Side-chain swaps in a nanobody against a Chitinophaga relaxase domain protein

The starting design is a nanobody that sits mainly against loops of a relaxase/mobilisation nuclease domain-containing protein from Chitinophaga. All structures and effects on binding described here are computed, with none measured in a laboratory.

Target sequence: MISKVITGSGFYGTCRYICGNEQRSTVIAAEGVRDYSYKLMAHDFEAQRQIRPNKREAVFHGILSFYPGEMVNDEMLARIAKEYLQNLGITDTQFSVTRHDDKKHLHLHVIANLVNNNGRGIQTSYLGLKGKKTAQLLTKKYSLIPAVKKSLAQTNLSALNAEVATRYEIFTAVSGILPHASNLDSLIQALLKLGIDTKLKYKNASEELQGISFKKGVYCFKGSSVDRSFSLAGLQKNFIEKQQQAGRHITVPDVQEQRPKSCT

Starting nanobody: EVQLVESGGGLVQPGGSLTLSCAASGFTFTDYSMAWYRQAPGKKRELVAGIHPWGGANFMDSVKGRFTISRDNAKNSVYLQMNSLRAEDTAVYYCAARSASIAYSDIYWGQGTLVTVSS

Structure prediction before any mutation:
């Protein structure tokens, strides 16, 4: 079993991304949140986060990846995820555990609130290292397939785990920047500051855009494979709607104090 | 054609022992993880024990220290040794197989064998 830890700021986008496709995702455990609707789950997480509104990064996201041929059931997977959170010091808080098994490997998405049930922030120091050590402990405890250093199986599982994590990181970055971006160039520049390269595809070597992809490290995804709304068409629609809204701002009267722009 | 044939089920007293066997055919046995599942009346099917191609095993908590799992790659067979049996172990026991050589595979199921633990 391999672990990756990511922190973030938006529960609605995270819950939609992880739980929004019921054909490919199954919520196998939940604490303090409703587990039958990603919208209601996100609302429950957000309500607790609002007890400490200055906590910017309140989303814990753990990705647990399992080797091919692991004979595990949902009861065992839920127990592993709960012990994972406990060993990370993520206790007395809301969480959900979602199983994905639709493609290349079995993996869990563990979402937890870093604002606990008492409205206090949970310390996040060294969560990546703690996650790695905990994954090793639980692999031994549950007699899971052991990590073999420099094996092809270990390299392949590490690459699959990192791919899932990187796609989510790109999703989170685009989701966080897009509300504040006025055009494609501003989105590209903001993403570049986060280490995310944008790849544009042009029609017939013309200036007519045909597609968009996002790259972080060695992983590159079509915008549509990160999220449907992050296709070129989806992004262009977003910018056109913003331009139309910005065009409706009130003109300042000549004899009165000026108003600022009404939208971005 | 994949076949998993369970045997060794029956009636046993509490504290007794029973050995389940599963004979596998129609696939390369050494490429598959093997497992035993059980289903009690009105309950969900649950993993009891699994064994990987290299012999590593995992167990549900309630059977740890009471059950052992083994495989014989020469006979294409997997065995569940059940000791210190309890009434709560009463179920239909299913042999299961999943490929360990591909990223994601279906689970093959046997027909099941009934284990009854009662006085």
């Amino acid at each position: 079993m391999i672990s990756k830890v990511i922190t973030g700021s938006g529960f609605y986008g995270t819950c939609r991304y992880i739980c929004g496709n019921e054909q490919r995702s199954t919520v196998i455990a939940a604490e303090g949140v409703r587990d039958y609707s990603y919208k209601l789950m996100a609302h429950d997480f957000e309500a607790q986060r609002q007890i400490r509104p200055n906590k910017r990064e309140a989303v814990f996201h753990g990705i647990l990846s399992f080797y091919p041929g692991e004979m595990v059931n949902d009861e065992m997977l839920a127990r592993i995820a709960k012990e994972y959170l406990q060993n990370l010091g993520i206790t007395d808080t809301q969480f959900s555990v979602t199983r994905h098994d639709d493609k290349k490997h079995l993996h869990l998405h563990v979402i937890a609130n870093l604002v606990n049930n008492n409205g206090r922030g949970i310390q996040t120091s060294y969560l990546g290292l703690k996650g790695k050590k905990t994954a090793q402990l639980l692999t031994k405890k549950y007699s899971l397939i052991p990590a073999v250093k420099k094996s092809l199986a270990q390299t392949n599982l590490s690459a699959l785990n990192a791919e899932v994590a990187t796609r989510y990181e790109i999703f989170t970055a685009v989701s966080g920047i897009l509300p504040h971006a006025s055009n494609l160039d501003s989105l590209i520049q903001a993403l570049l500051k986060l280490g995310i390269d944008t790849k544009l595809k042009y029609k017939n070597a013309s200036e007519e855009l045909q597609g968009i992809s996002f790259k972080k490290g060695v992983y590159c995804f079509k915008g549509s494979s990160v999220d449907r709304s992050f296709s070129l068409a989806g992004l262009q629609k977003n910018f056109i709607e913003k331009q139309q809204q910005a065009g409706r701002h009130i003109t300042v009267p000549d004899v009165q104090e000026q108003r600022p722009k009404s939208c971005t | 054609e994949v076949q998993l044939v369970e045997s060794g089920g029956g009636l046993v007293q509490p504290g007794g022992s029973l050995t389940l066997s599963c004979a596998a055919s129609g696939f390369t046995f050494t490429d598959y993880s093997m497992a035993w599942y059980r289903q009690a009346p009105g309950k969900k099917r649950e993993l009891v024990a699994g064994i990987h191609p290299w012999g590593g095993a995992n167990f549900m908590d309630s059977v740890k220290g009471r059950f052992t799992i083994s495989r014989d790659n020469a006979k294409n067979s997997v065995y569940l040794q059940m000791n210190s049996l309890r009434a709560e172990d009463t179920a239909v026991y299913y042999c299961a197989a999943r490929s360990a050589s591909i990223a994601y595979s279906d689970i093959y199921w046997g027909q099941g064998t009934l284990v009854t633990v009662s006085s």

Numbering runs sequentially along each chain, not by an antibody scheme. The binder's S33, A35, Y37, L47 and R98 gather around target M71, while its S33 and N58 hydrogen-bond to the backbone of target G69 and M71, respectively. In CDR2, H52 and W54 rest on target I145, and framework residue D61 forms a salt bridge with target R79.

The first design carries Y104N, replacing a CDR3 tyrosine that lies against target D101. It ranks about level with the start and is set aside. The asparagine bonds to the backbone of target D102 and meets K103, perhaps making up for the lost ring.

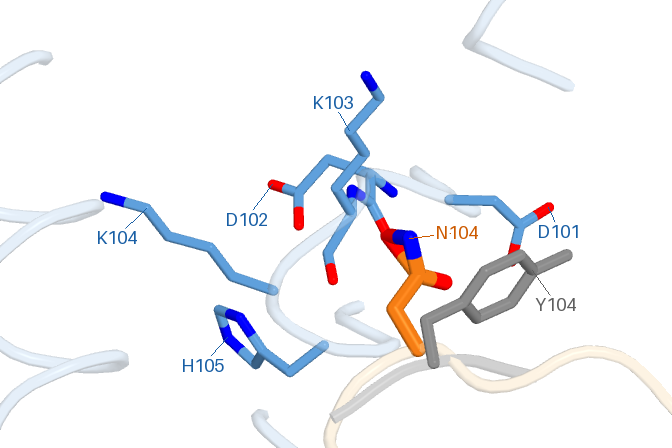
Y104N beside target residues D101 to H105, with the old side chain gray, the new one orange and the target blue. Here and below, any dashes link polar atoms that lie close in one sampled model; a bond that most other predictions lack is treated as absent in the text.

S33N/I102L changes the serine bonded to target G69 and an isoleucine that grazes target P68. The pair ranks far worse. No reliable placement emerges for this nanobody, so contacts cannot tell which swap is responsible.

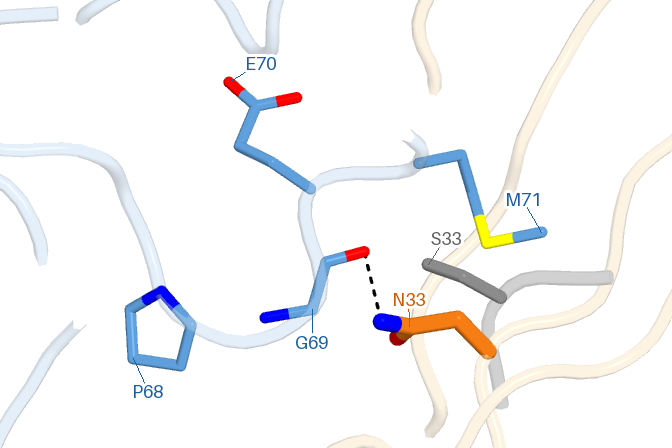
S33N with target P68, G69, E70 and M71.

S33G removes that serine's side chain, which touches target M71 as well as G69. The design scores below the start, and its docking is uncertain. The hydroxyl's hydrogen bond probably matters, though glycine may also loosen CDR1.

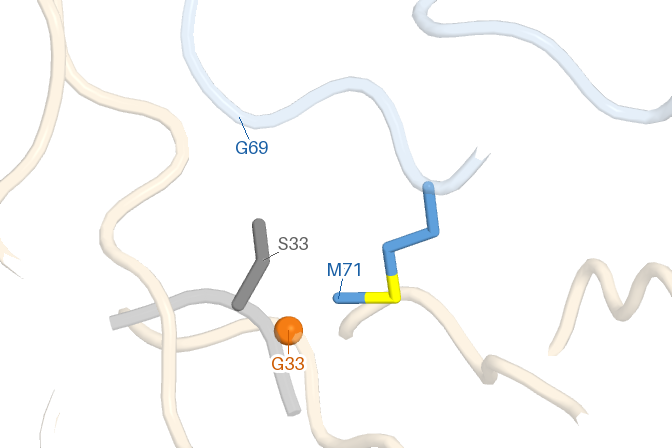
S33G next to target G69 and M71.

A96L/R98L puts leucines in place of an alanine at the fringe of target M71 and an arginine lying against G69 and M71. The calculation strongly disfavors it and settles on no trustworthy arrangement. Crowding at binder position 96 and loss of the arginine's long reach are both plausible causes.

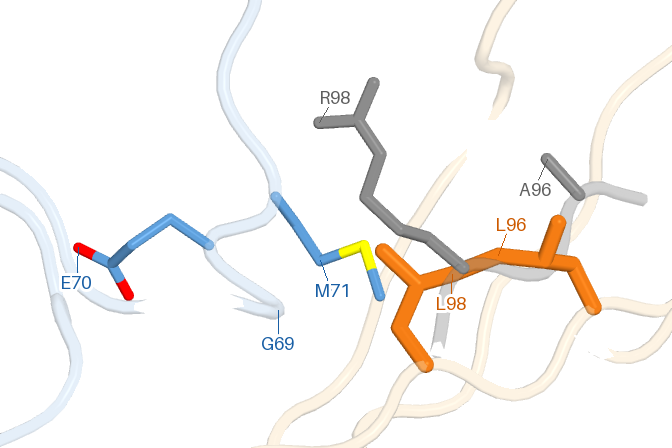
A96L and R98L near target G69, E70 and M71.

F59Y/Y104W exchanges two aromatics, the first only brushing target M76 and the second resting on target D101. This design is expected to enhance affinity and becomes the best design so far. Binder Y59 remains peripheral, while W104 lightly skirts target D102 to H105. Such faint contacts do not explain the gain.

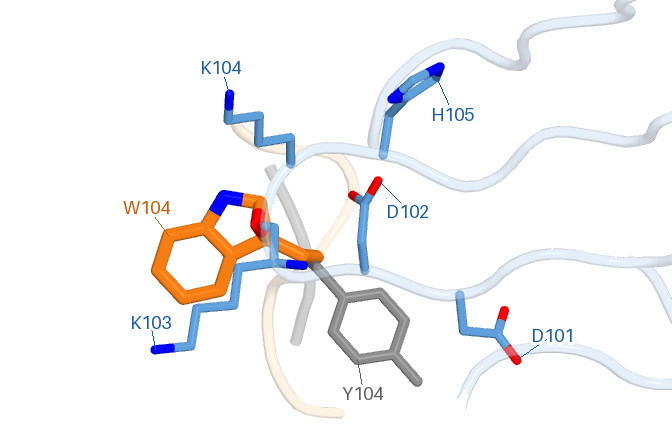
Y104W alongside target residues D101 to H105.

On that background, S99H/W104H replaces the new tryptophan and a serine whose backbone bonds to that of target G69. A much weaker binder is expected, and its position on the target is unresolved. A bulky residue at 99 might distort CDR3, but the smaller ring at 104 could also contribute.

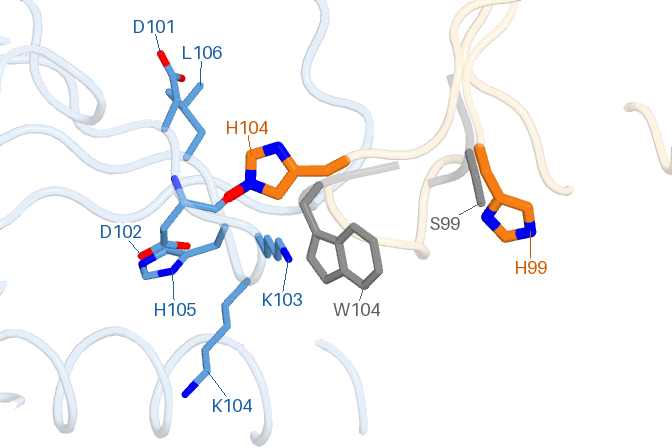
S99H and W104H with target residues D101 to L106.

A57N/N58Y alters CDR2 neighbors that now make only light contact, A57 with target S143 and N58 with target M71, M76, Y142 and S143. It ranks worse than the best design so far. Yet the backbone of binder N57 bonds to target S143, and Y58 bonds to the target's M71 backbone and presses on M71 and M76. Added contacts need not improve a design, and these leave the decline unexplained.

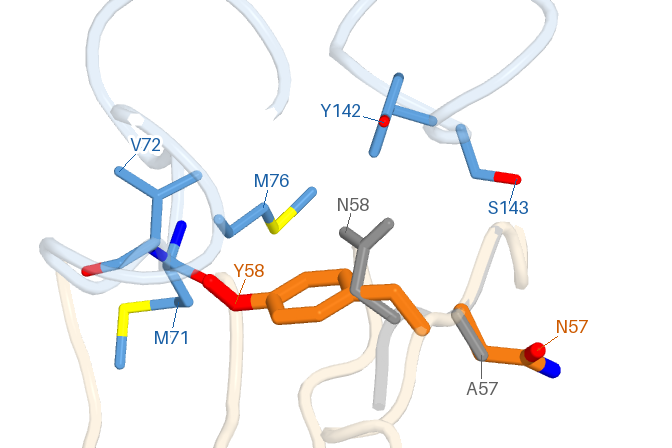
A57N and N58Y among target M71, V72, M76, Y142 and S143.

S33G/W54Y removes the serine side chain bonded to target G69 and shrinks the ring lying on target I145 and P146. The result scores far below the best design so far, without a dependable pose. S33G was already unfavorable alone, and reduced cover of the nonpolar patch may add to the cost.

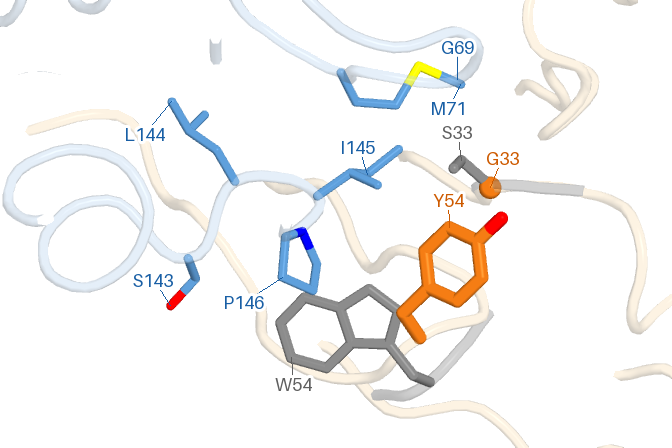
S33G and W54Y laid onto the earlier design's pose, with target G69, M71, I145 and P146.

M34Q/N58Y changes two residues that each graze target M71. It is heavily disfavored by the calculation, which cannot place it with confidence. Position 34 usually points into a nanobody's core, so a polar glutamine might unsettle the support for CDR1.

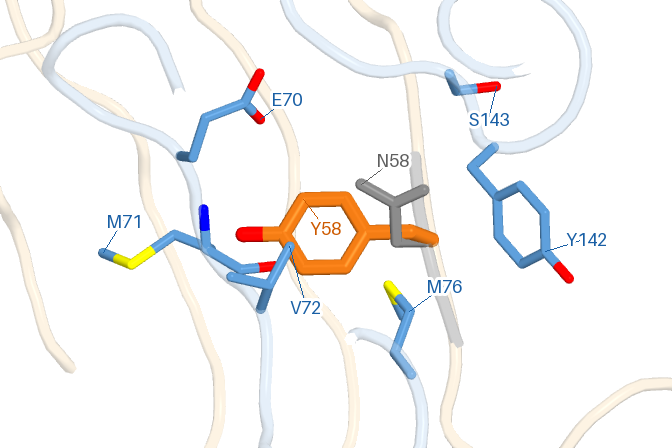
N58Y overlaid on the earlier design's pose, near target M71, M76, Y142 and S143.

A97L/I102Y enlarges CDR3 residues in slight contact with target M71 and P68, respectively. This is expected to reduce affinity sharply. No clear binding mode emerges, so the idea that the extra bulk reshapes the loop remains a guess.

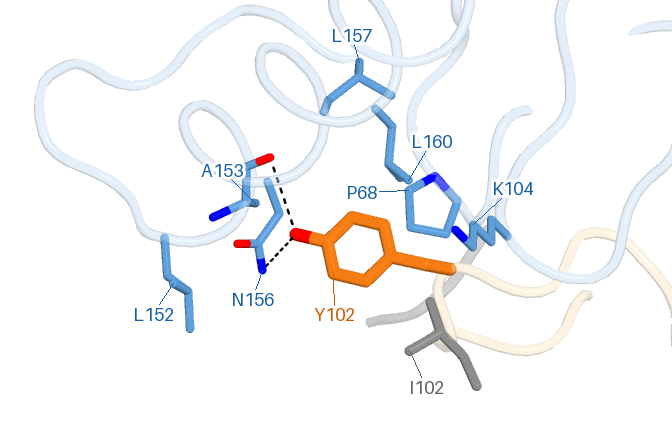
I102Y with target residues including P68, K104, L152 and N156.

R98L/S101D replaces the arginine, which lies on target G69 and M71 and here bonds to the E70 backbone, along with a serine just reaching target P68. The design ranks far worse and lacks a credible pose. Leucine cannot make arginine's side-chain hydrogen bonds, a possible liability in both designs containing R98L, although neither isolates it.

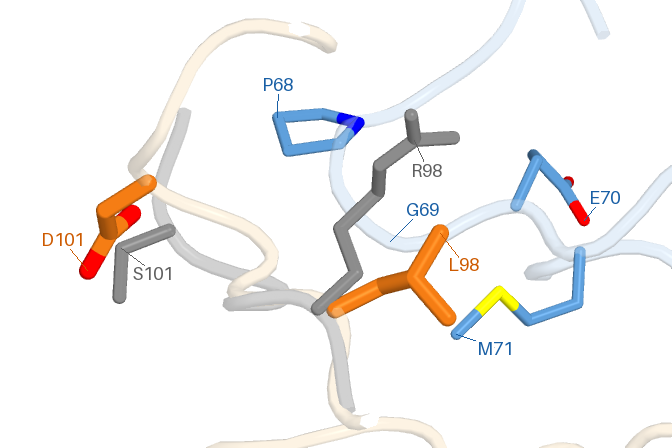
R98L and S101D superimposed on the earlier design's pose, beside target P68 to M71.

G50A/A100V adds a little nonpolar bulk to a glycine that scarcely meets target M71 and an alanine at the edge of target P68 and G69. The calculation favors the pair, and both swaps are carried forward. Binder A50 now sits against target M71, as do Y37 and I107, while V100 makes only glancing contacts. A snugger pocket for the methionine is a likely reason, though the credit cannot be divided.

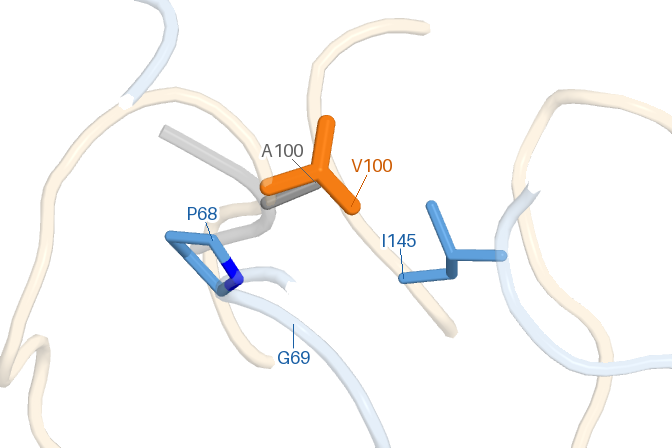
A100V near target P68, G69 and I145.

A50G/W104H takes that methyl group away from target M71 and replaces the tryptophan, now resting on target K104. It scores far below the best design so far. The histidine meets target K103, while binder G50, Y37 and I107 all lose close contact with M71. This fits the pocket explanation without excluding a cost at position 104.

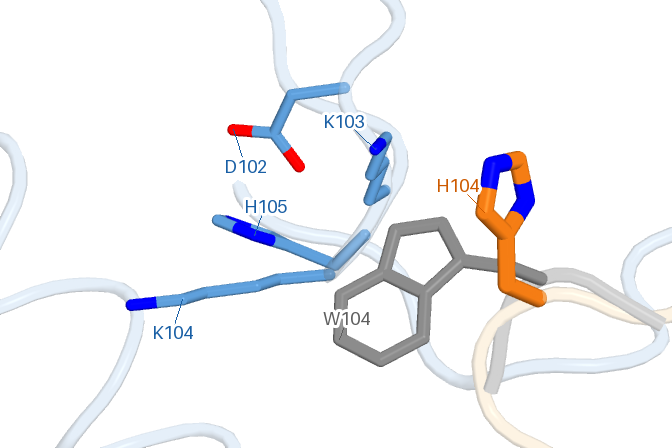
W104H beside target D102, K103, K104 and H105.

H52N alone replaces a histidine that bonds to the backbone of target S143 and L144 and leans on I145. It is expected to be a stronger binder and becomes the best design so far. The asparagine keeps the S143 bond and I145 contact, and binder N58 regains its bond to the target's M71 backbone, although binder A57 and R98 lose hydrogen bonds. The smaller polar group may let CDR2 settle more comfortably.

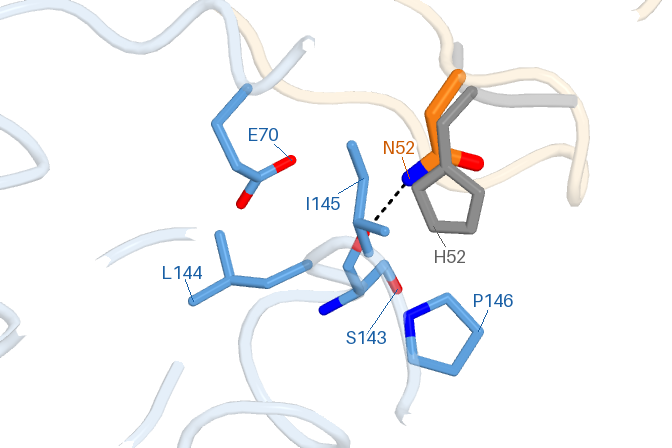
H52N with target E70 and S143 to P146.

A50R/W104V changes the alanine against target M71 and the tryptophan now spanning target K103 to H105. A large reduction in affinity is expected. The arginine bonds to the backbone of target M71 and S143, but binder N52 loses its packing on target I145, and W54 its packing on V148. The valine retains target K103 and K104 without H105. The long arginine may push CDR2 out of position.

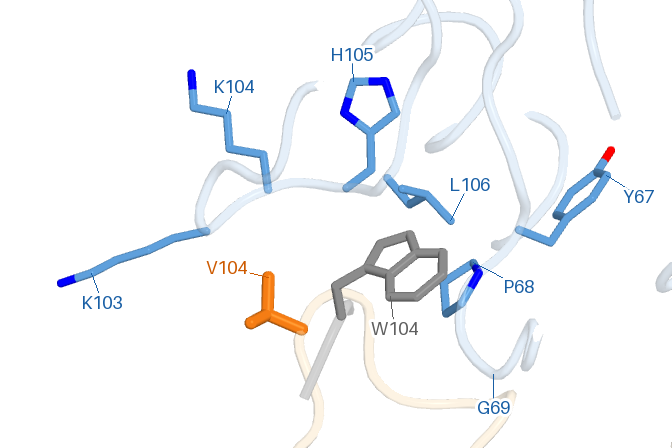
W104V with target Y67 to G69 and K103 to L106.

G56H/S99A replaces a glycine just within reach of target S143 and the serine joined backbone to backbone with target G69. It ranks far worse. The histidine lies against S143, but binder A99 lacks the G69 bond, and N52 and I107 lose their hold on target I145 and M71. Because alanine has the same backbone groups as serine, the missing bond suggests a loop shift.

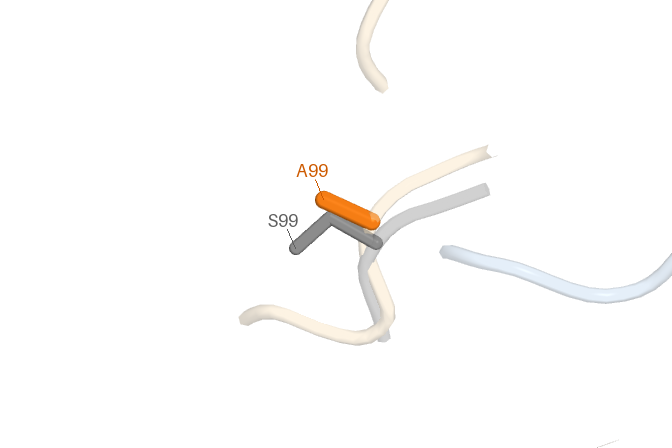
Close-up of the S99A swap in the binder.

G56H/A57H places histidines at two small residues that both skim target S143. The calculation disfavors this design by a wide margin. Binder H56 bonds to the backbone of target S143 and L144, while N52 loses its own S143 bond and W54 leaves target V148. The new ring seems to win contacts at its neighbors' expense.

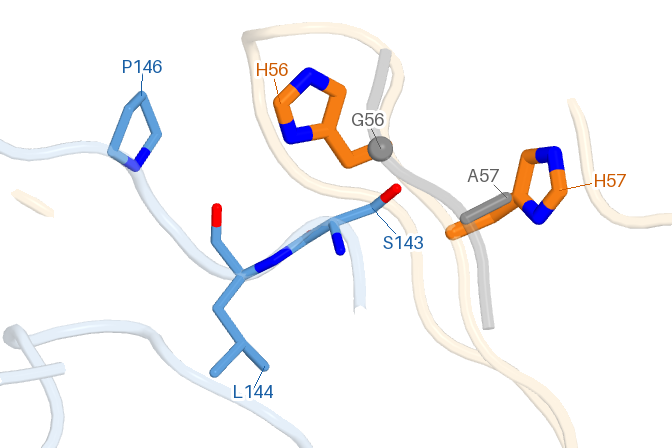
G56H and A57H beside target S143, L144 and P146.

The best design overall carries G50A/H52N/F59Y/A100V/Y104W. It ranks far better than the start, and its interface is predicted with confidence.

Final nanobody: EVQLVESGGGLVQPGGSLTLSCAASGFTFTDYSMAWYRQAPGKKRELVAAINPWGGANYMDSVKGRFTISRDNAKNSVYLQMNSLRAEDTAVYYCAARSVSIAWSDIYWGQGTLVTVSS

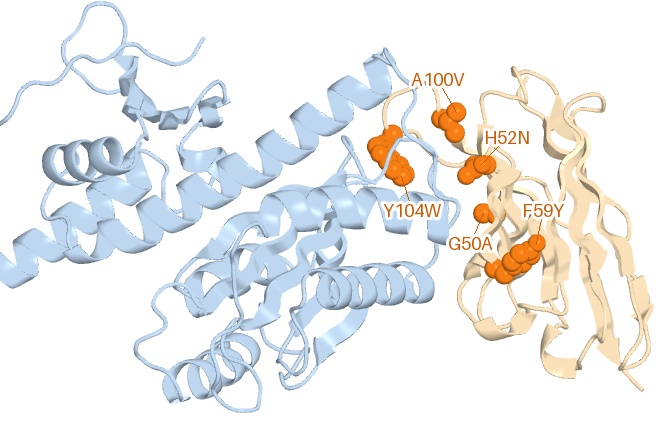
The whole final complex, with the target pale blue, the binder pale orange and side chains that differ from the start as orange spheres.

The predictions favor a binder that encloses target M71, using small side chains at 33, 35 and 50 and the larger Y37, R98 and I107. Around this pocket, binder S33, N52, N58 and the S99 backbone hydrogen-bond to the target's loop backbone. Broad aromatics cover the flanks, W54 on target I145, P146 and V148 and W104 on target K103 to H105, while acidic D61 pairs with target R79.

Single swaps support serine over glycine at binder position 33 and asparagine over histidine at 52. Paired swaps suggest, less firmly, avoiding bulky residues at 50, 56 to 58, 96, 97 and 99, leucine at 98, and smaller replacements for either interface tryptophan. Modest changes that preserve the fit around target M71 and I145 tend to fare better in the calculation than large side chains that merely add contacts.